Engineer: The site on this NUDIX domain-containing protein includes a glycine set in a helix between two leucines, leaving a patch with no side chain over the backbone. These are the starting sequences.

Target: MYKNYRKGIFCVVYYRKEFLLLHRKLHWKGWEFPKGGIKRGESKEKAALREVKEETGLDVLKLRKFPVKGRFTYDKRTQASRKARGATYVLFSALVEKNKVRLCRKEHDGFRWCSAEEALGLLTWPNQRHCLEIVAKSLGIRK

Nanobody: QVQLVESGGGLVQPGRSLRLSCAASGYLLRGYLVAWYRQAPGKQRELVASIFTDGGTYYADSVKGRFTISRDNGKNTVYLQMNSLKPEDTAVYYCNVPALNYWGQGTQVTVSS

Analyst: That glycine is the target's G121. Numbering runs sequentially along each chain, with no antibody scheme. All structures and binding effects here are computed, and however believable they look, none is measured.

Engineer: What does T57S/Y58F, in the binder's CDR2, do?

Analyst: Predicted affinity is far higher, and this variant becomes the baseline. The starting design has no reliable placement on the target, whereas now the binder's F58 lies against the target's E117, L120 and G121. S57 makes no lasting contact. Losing the tyrosine hydroxyl may suit a largely nonpolar patch, but the swaps come together, so neither gets sole credit.

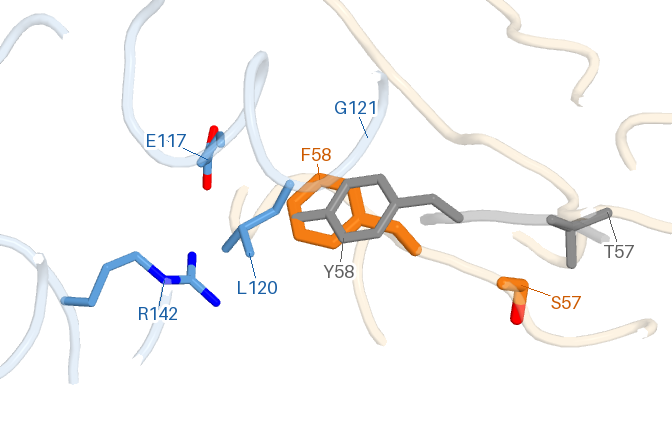
Y58F and T57S near the target's E117, L120 and G121, with old side chains gray, new ones orange and target residues blue. The close-ups each come from a single predicted structure, whose polar contacts are dashed; the discussion ignores those that don't recur across predictions.

Engineer: And S50L, also in CDR2?

Analyst: It is predicted to bind much more weakly. The binder's S50 sits against the target's G121 and hydrogen-bonds to its backbone, while the leucine variant finds no dependable pose. Leucine cannot make that side-chain bond and is probably too bulky for so close an approach. S50 stays.

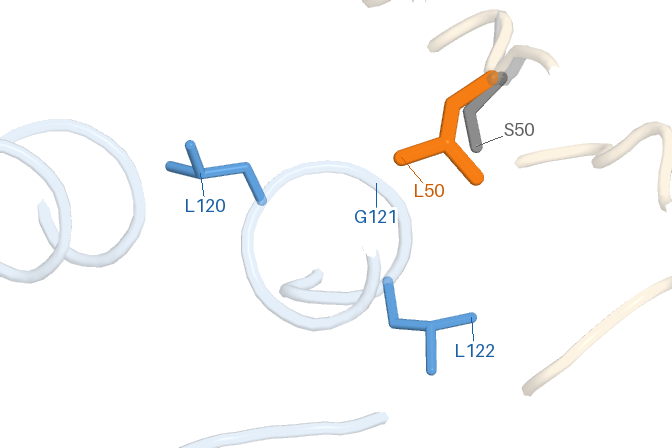
S50L overlaid on the baseline pose, with the target's L120, G121 and L122.

Engineer: What about F52D/L100F, in CDR2 and CDR3?

Analyst: The pair is predicted to be very harmful and is dropped. In the baseline, the binder's F52 rests on the target's G121 and R129, and its L100 only grazes the target's K29. The variant has no trustworthy placement. Aspartate could in principle pair with arginine, but it gives up a broad ring. I suspect that loss, though L100F may contribute.

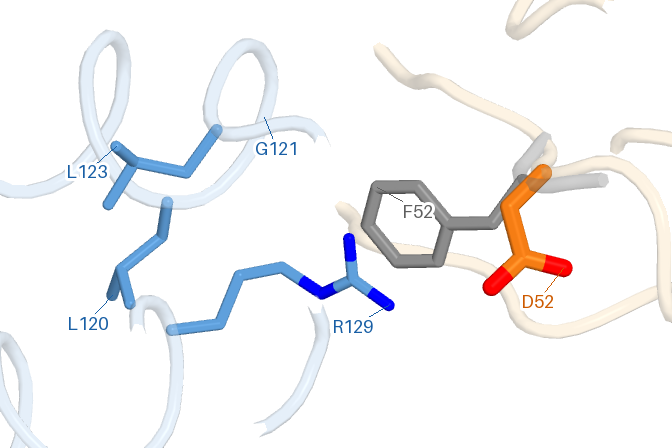
F52D overlaid on the baseline pose, near the target's G121 and R129.

Engineer: How does F58D fare?

Analyst: Predicted affinity is far lower, so F58 remains. The binder's ring covers the target's E117, L120 and G121, and with aspartate the complex becomes uncertain. The likely costs are lost nonpolar surface and a negative charge beside E117.

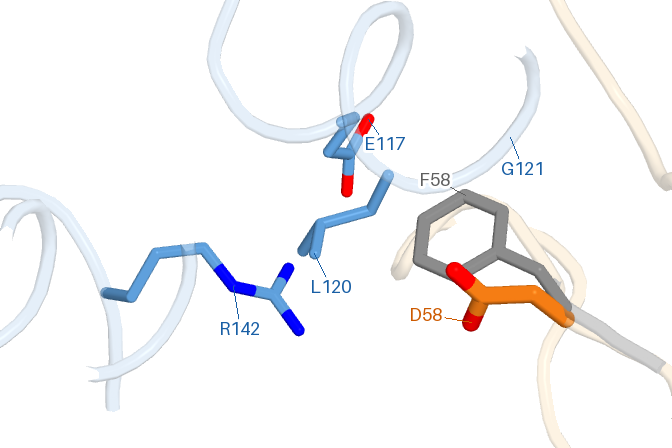
F58D overlaid on the baseline pose, near the target's E117, L120 and G121.

Engineer: What happens with A99K in CDR3?

Analyst: This swap is predicted to be strongly harmful, and the baseline stands. The binder's A99 hydrogen-bonds through its backbone to the target's H23, and the lysine variant lacks a convincing pose. Lysine has the same backbone, so that bond alone doesn't explain it. A long, positive side chain may fit poorly near the target's K29.

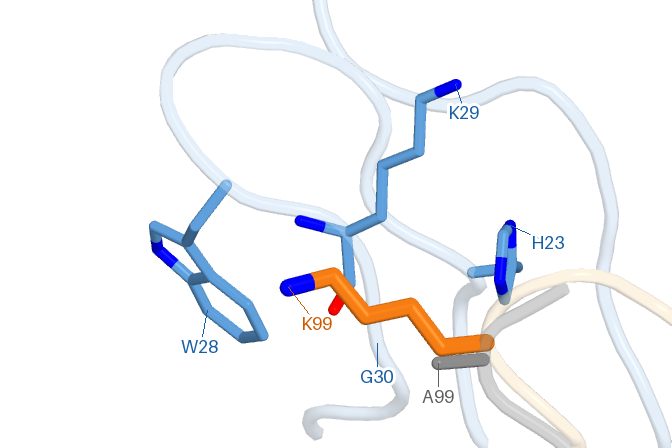
A99K beside the target's H23, W28, K29 and G30.

Engineer: Take L33H, in CDR1.

Analyst: The variant is predicted to bind more tightly and takes over as the baseline. The binder's L33 leans on the target's L122. Histidine keeps that contact and adds a hydrogen bond to the backbone of the target's G121. The gain plausibly comes from a ring that can both touch a leucine and reach a polar backbone group.

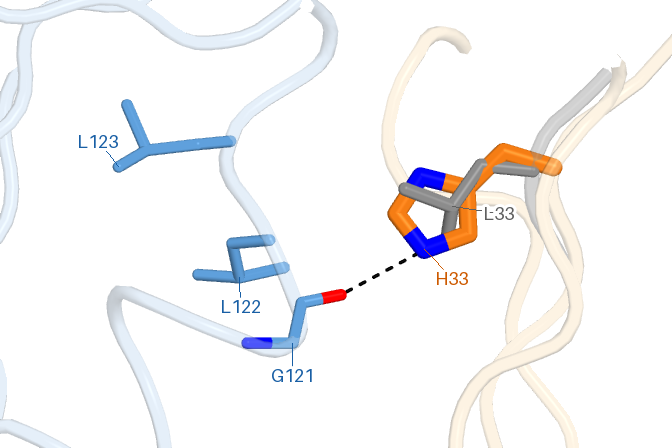
L33H with the target's G121, L122 and L123.

Engineer: What does F52V do?

Analyst: Predicted affinity drops sharply, so we keep F52. Its contacts with the target's G121 and R129 give way to an unresolved pose. This swap comes alone, and valine is still hydrophobic, so the position seems to need the reach or flat face of the ring. Such a face can lie over a glycine and alongside an arginine.

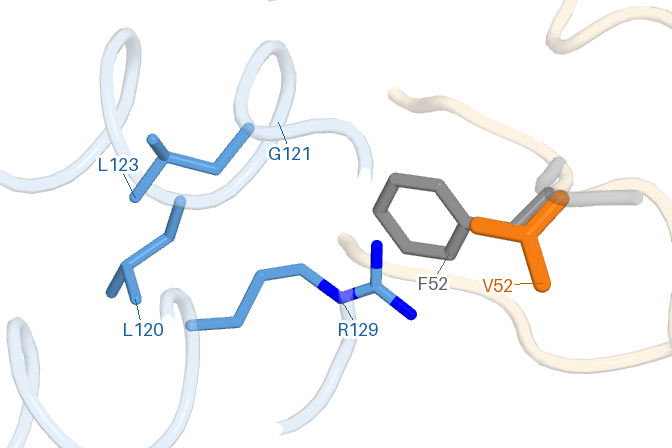
F52V overlaid on the baseline pose, near the target's G121 and R129.

Engineer: And F52N/N101V, across CDR2 and CDR3?

Analyst: Together they are predicted to bind much more weakly and are not kept. The binder's F52 spans the target's G121 and R129, while its N101 just brushes the target's R112. After the swaps, no placement is reliable. Removing the ring fits the valine result, but N101V is not tested separately.

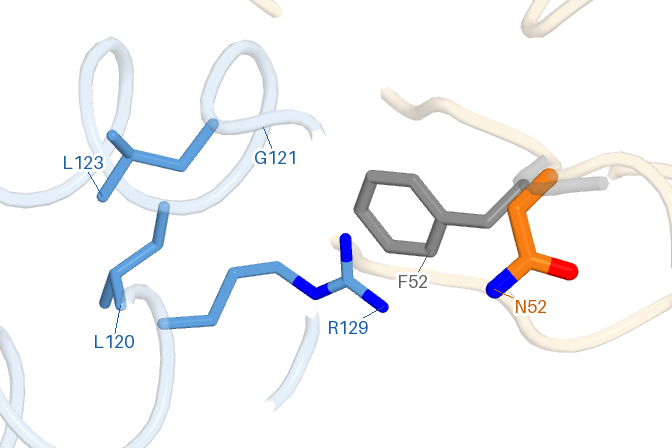
F52N overlaid on the baseline pose, near the target's G121 and R129.

Engineer: What about F52Y/F58Y in CDR2?

Analyst: Predicted affinity is much lower, leaving the baseline unchanged. The binder's phenylalanines flank the target's G121, with F52 toward R129 and F58 toward E117 and L120. The double tyrosine variant has no credible pose. Both rings survive, so an added hydroxyl may be crowded or buried without a partner, though I can't say at which position.

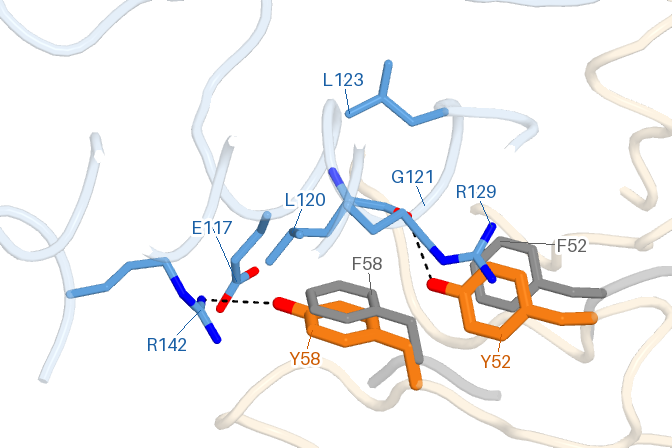
F52Y and F58Y with the target's E117, L120, G121 and R129.

Engineer: How about F58Y/P98V, in CDR2 and CDR3?

Analyst: This combination is predicted to be very harmful and is set aside. Besides the F58 contacts on the helix, the baseline has the binder's P98 touching the target's L122 and making a backbone hydrogen bond to its W31. The variant's placement is uncertain. Valine may loosen a loop that proline holds in shape. Tyrosine at 58 is also suspect, since the starting design and the previous variant share it and lack a firm pose, but nothing isolates it.

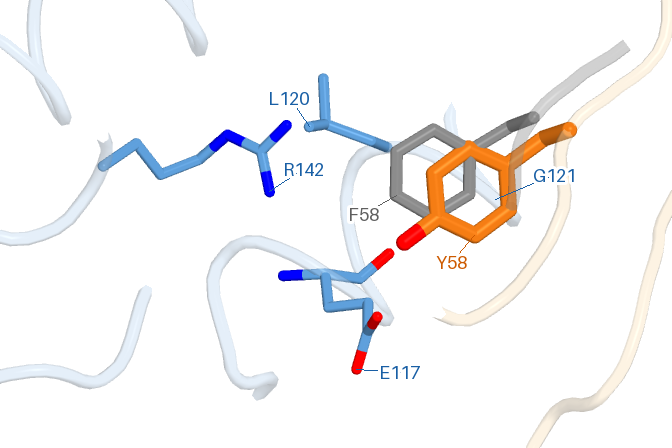
F58Y near the target's E117, L120 and G121.

Engineer: What does G56S do in CDR2?

Analyst: It is predicted to bind more tightly, and it goes into the baseline. The binder's G56 has no stable contact, and serine only skims the target's R129. Meanwhile the binder's D54 loses its salt bridge to R129. Those contacts don't explain the gain. Serine might steady the loop, being less flexible than glycine.

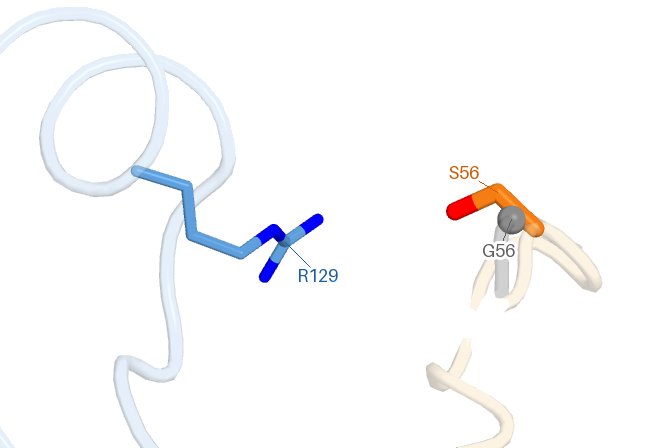
G56S beside the target's R129.

Engineer: And L29S/N101T, in CDR1 and CDR3?

Analyst: The pair is predicted to be helpful, and both swaps carry forward. The binder's position 29 has no persistent contact before or after. Its N101 has none in the current baseline either, but T101 settles against the target's H23, and the binder's P98 gains a backbone hydrogen bond to H23. That suggests a better-seated CDR3, although L29S could matter indirectly.

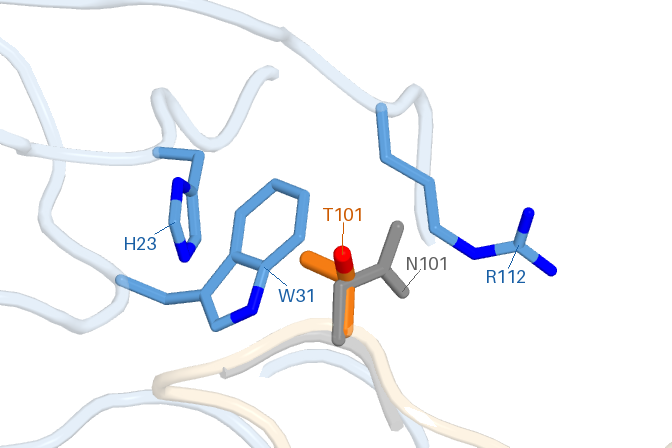
N101T with the target's H23, W31 and R112.

Engineer: What happens with F58Q?

Analyst: Predicted affinity falls a long way, and the baseline holds. Glutamine keeps the contact with the target's L120 but loses E117 and G121. The binder's D61 comes up against E117, yet its H33 leaves the target's L122, its Y37 stops resting on E118, and its P98 loses the bond to H23. The ring seems to support the seating of the wider interface.

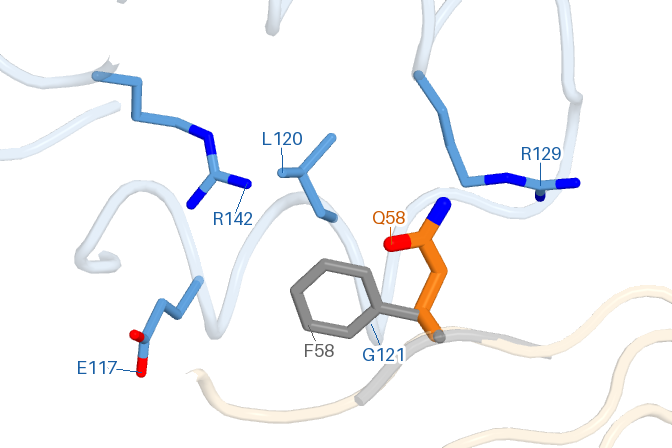
F58Q near the target's E117, L120 and G121.

Engineer: How does S56Y in CDR2 fare?

Analyst: The variant is predicted to bind far more weakly, so S56 stays. Tyrosine makes fuller contact with the target's R129, the binder's D54 regains its salt bridge there, and its L100 meets the target's K29. However, the binder's H33 loses both its bond to G121 and its contact with L122, and its Y37 no longer lies against E118. I infer that a large side chain here gains contact at the edge by disturbing the center.

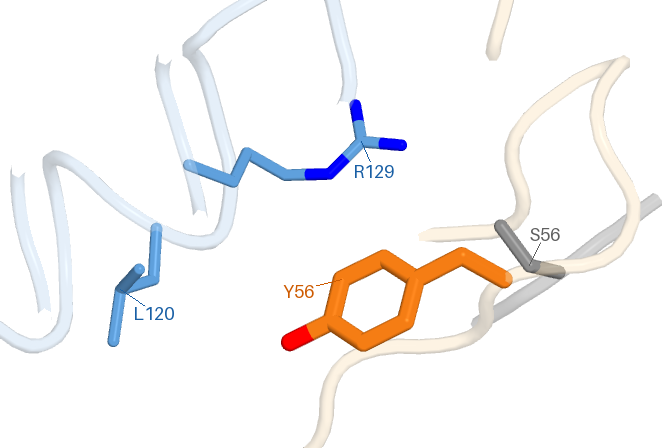
S56Y with the target's L120 and R129.

Engineer: What about H33Y/N96Y, in CDR1 and CDR3?

Analyst: Predicted affinity is much lower, and neither swap is kept. The binder adopts a different pose. Its Y33 lies on the target's E118 and G121, without histidine's hydrogen bond or L122 contact. Its Y96 sits on G121, whereas N96 only lightly meets L122. The larger rings may not fit the earlier arrangement, but their effects can't be separated.

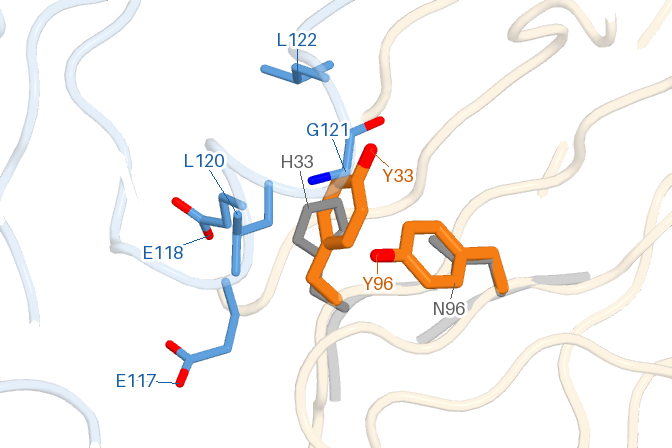
H33Y and N96Y near the target's E118, G121 and L122, with the old binder overlaid on the new pose.

Engineer: And F58N?

Analyst: It is predicted to be strongly harmful, so F58 is retained. Like glutamine, asparagine touches the target's L120 but not E117 or G121. The binder's L100 picks up the target's K29, while its A99 loses that contact, its Y37 stops resting on E118, and its P98 loses the bond to H23. Both amides are neutral, so charge repulsion is unlikely to be the whole story for aspartate. The missing ring is common to all three.

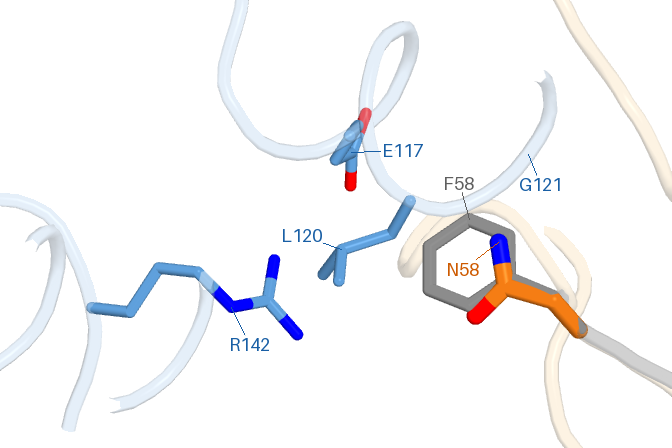
F58N near the target's E117, L120 and G121.

Engineer: Which design comes out best overall?

Analyst: The one carrying L29S/L33H/G56S/T57S/Y58F/N101T. It is predicted to bind far more tightly than the start, and its modelled interface is confident.

Its sequence is: QVQLVESGGGLVQPGRSLRLSCAASGYLSRGYHVAWYRQAPGKQRELVASIFTDGSSFYADSVKGRFTISRDNGKNTVYLQMNSLKPEDTAVYYCNVPALTYWGQGTQVTVSS

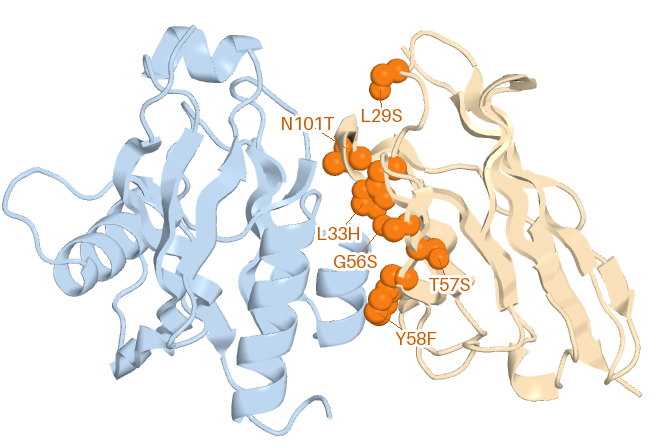
The whole final complex, with the target pale blue, the binder pale orange and side chains that differ from the start as orange spheres.

Engineer: So what does this target want from a binder?

Analyst: The predictions favor a close fit around the target's G121. That means phenylalanine at binder positions 52 and 58 to cover the helix, with a small serine at 50 and a histidine at 33 hydrogen-bonding to the glycine's backbone. In the binder's framework, Y37 hydrogen-bonds to the target's E118, L47 rests on E118 and G121, and D61 makes a backbone bond to E117 despite their like charges. None of those framework positions is varied here.

In CDR3, the favored design uses the backbones of P98 and A99 to engage the target's H23, with P98 also bonding to W31 and T101 resting against H23.

The predictions argue against bulk at binder positions 50 and 56, lysine at 99, and smaller or polar replacements for either phenylalanine. Tyrosine at 33, 52, 58 or 96 also looks risky, though that evidence comes from paired swaps. Extra contact with the target's R129 appears not to be worth disturbing the fit at G121 and L122.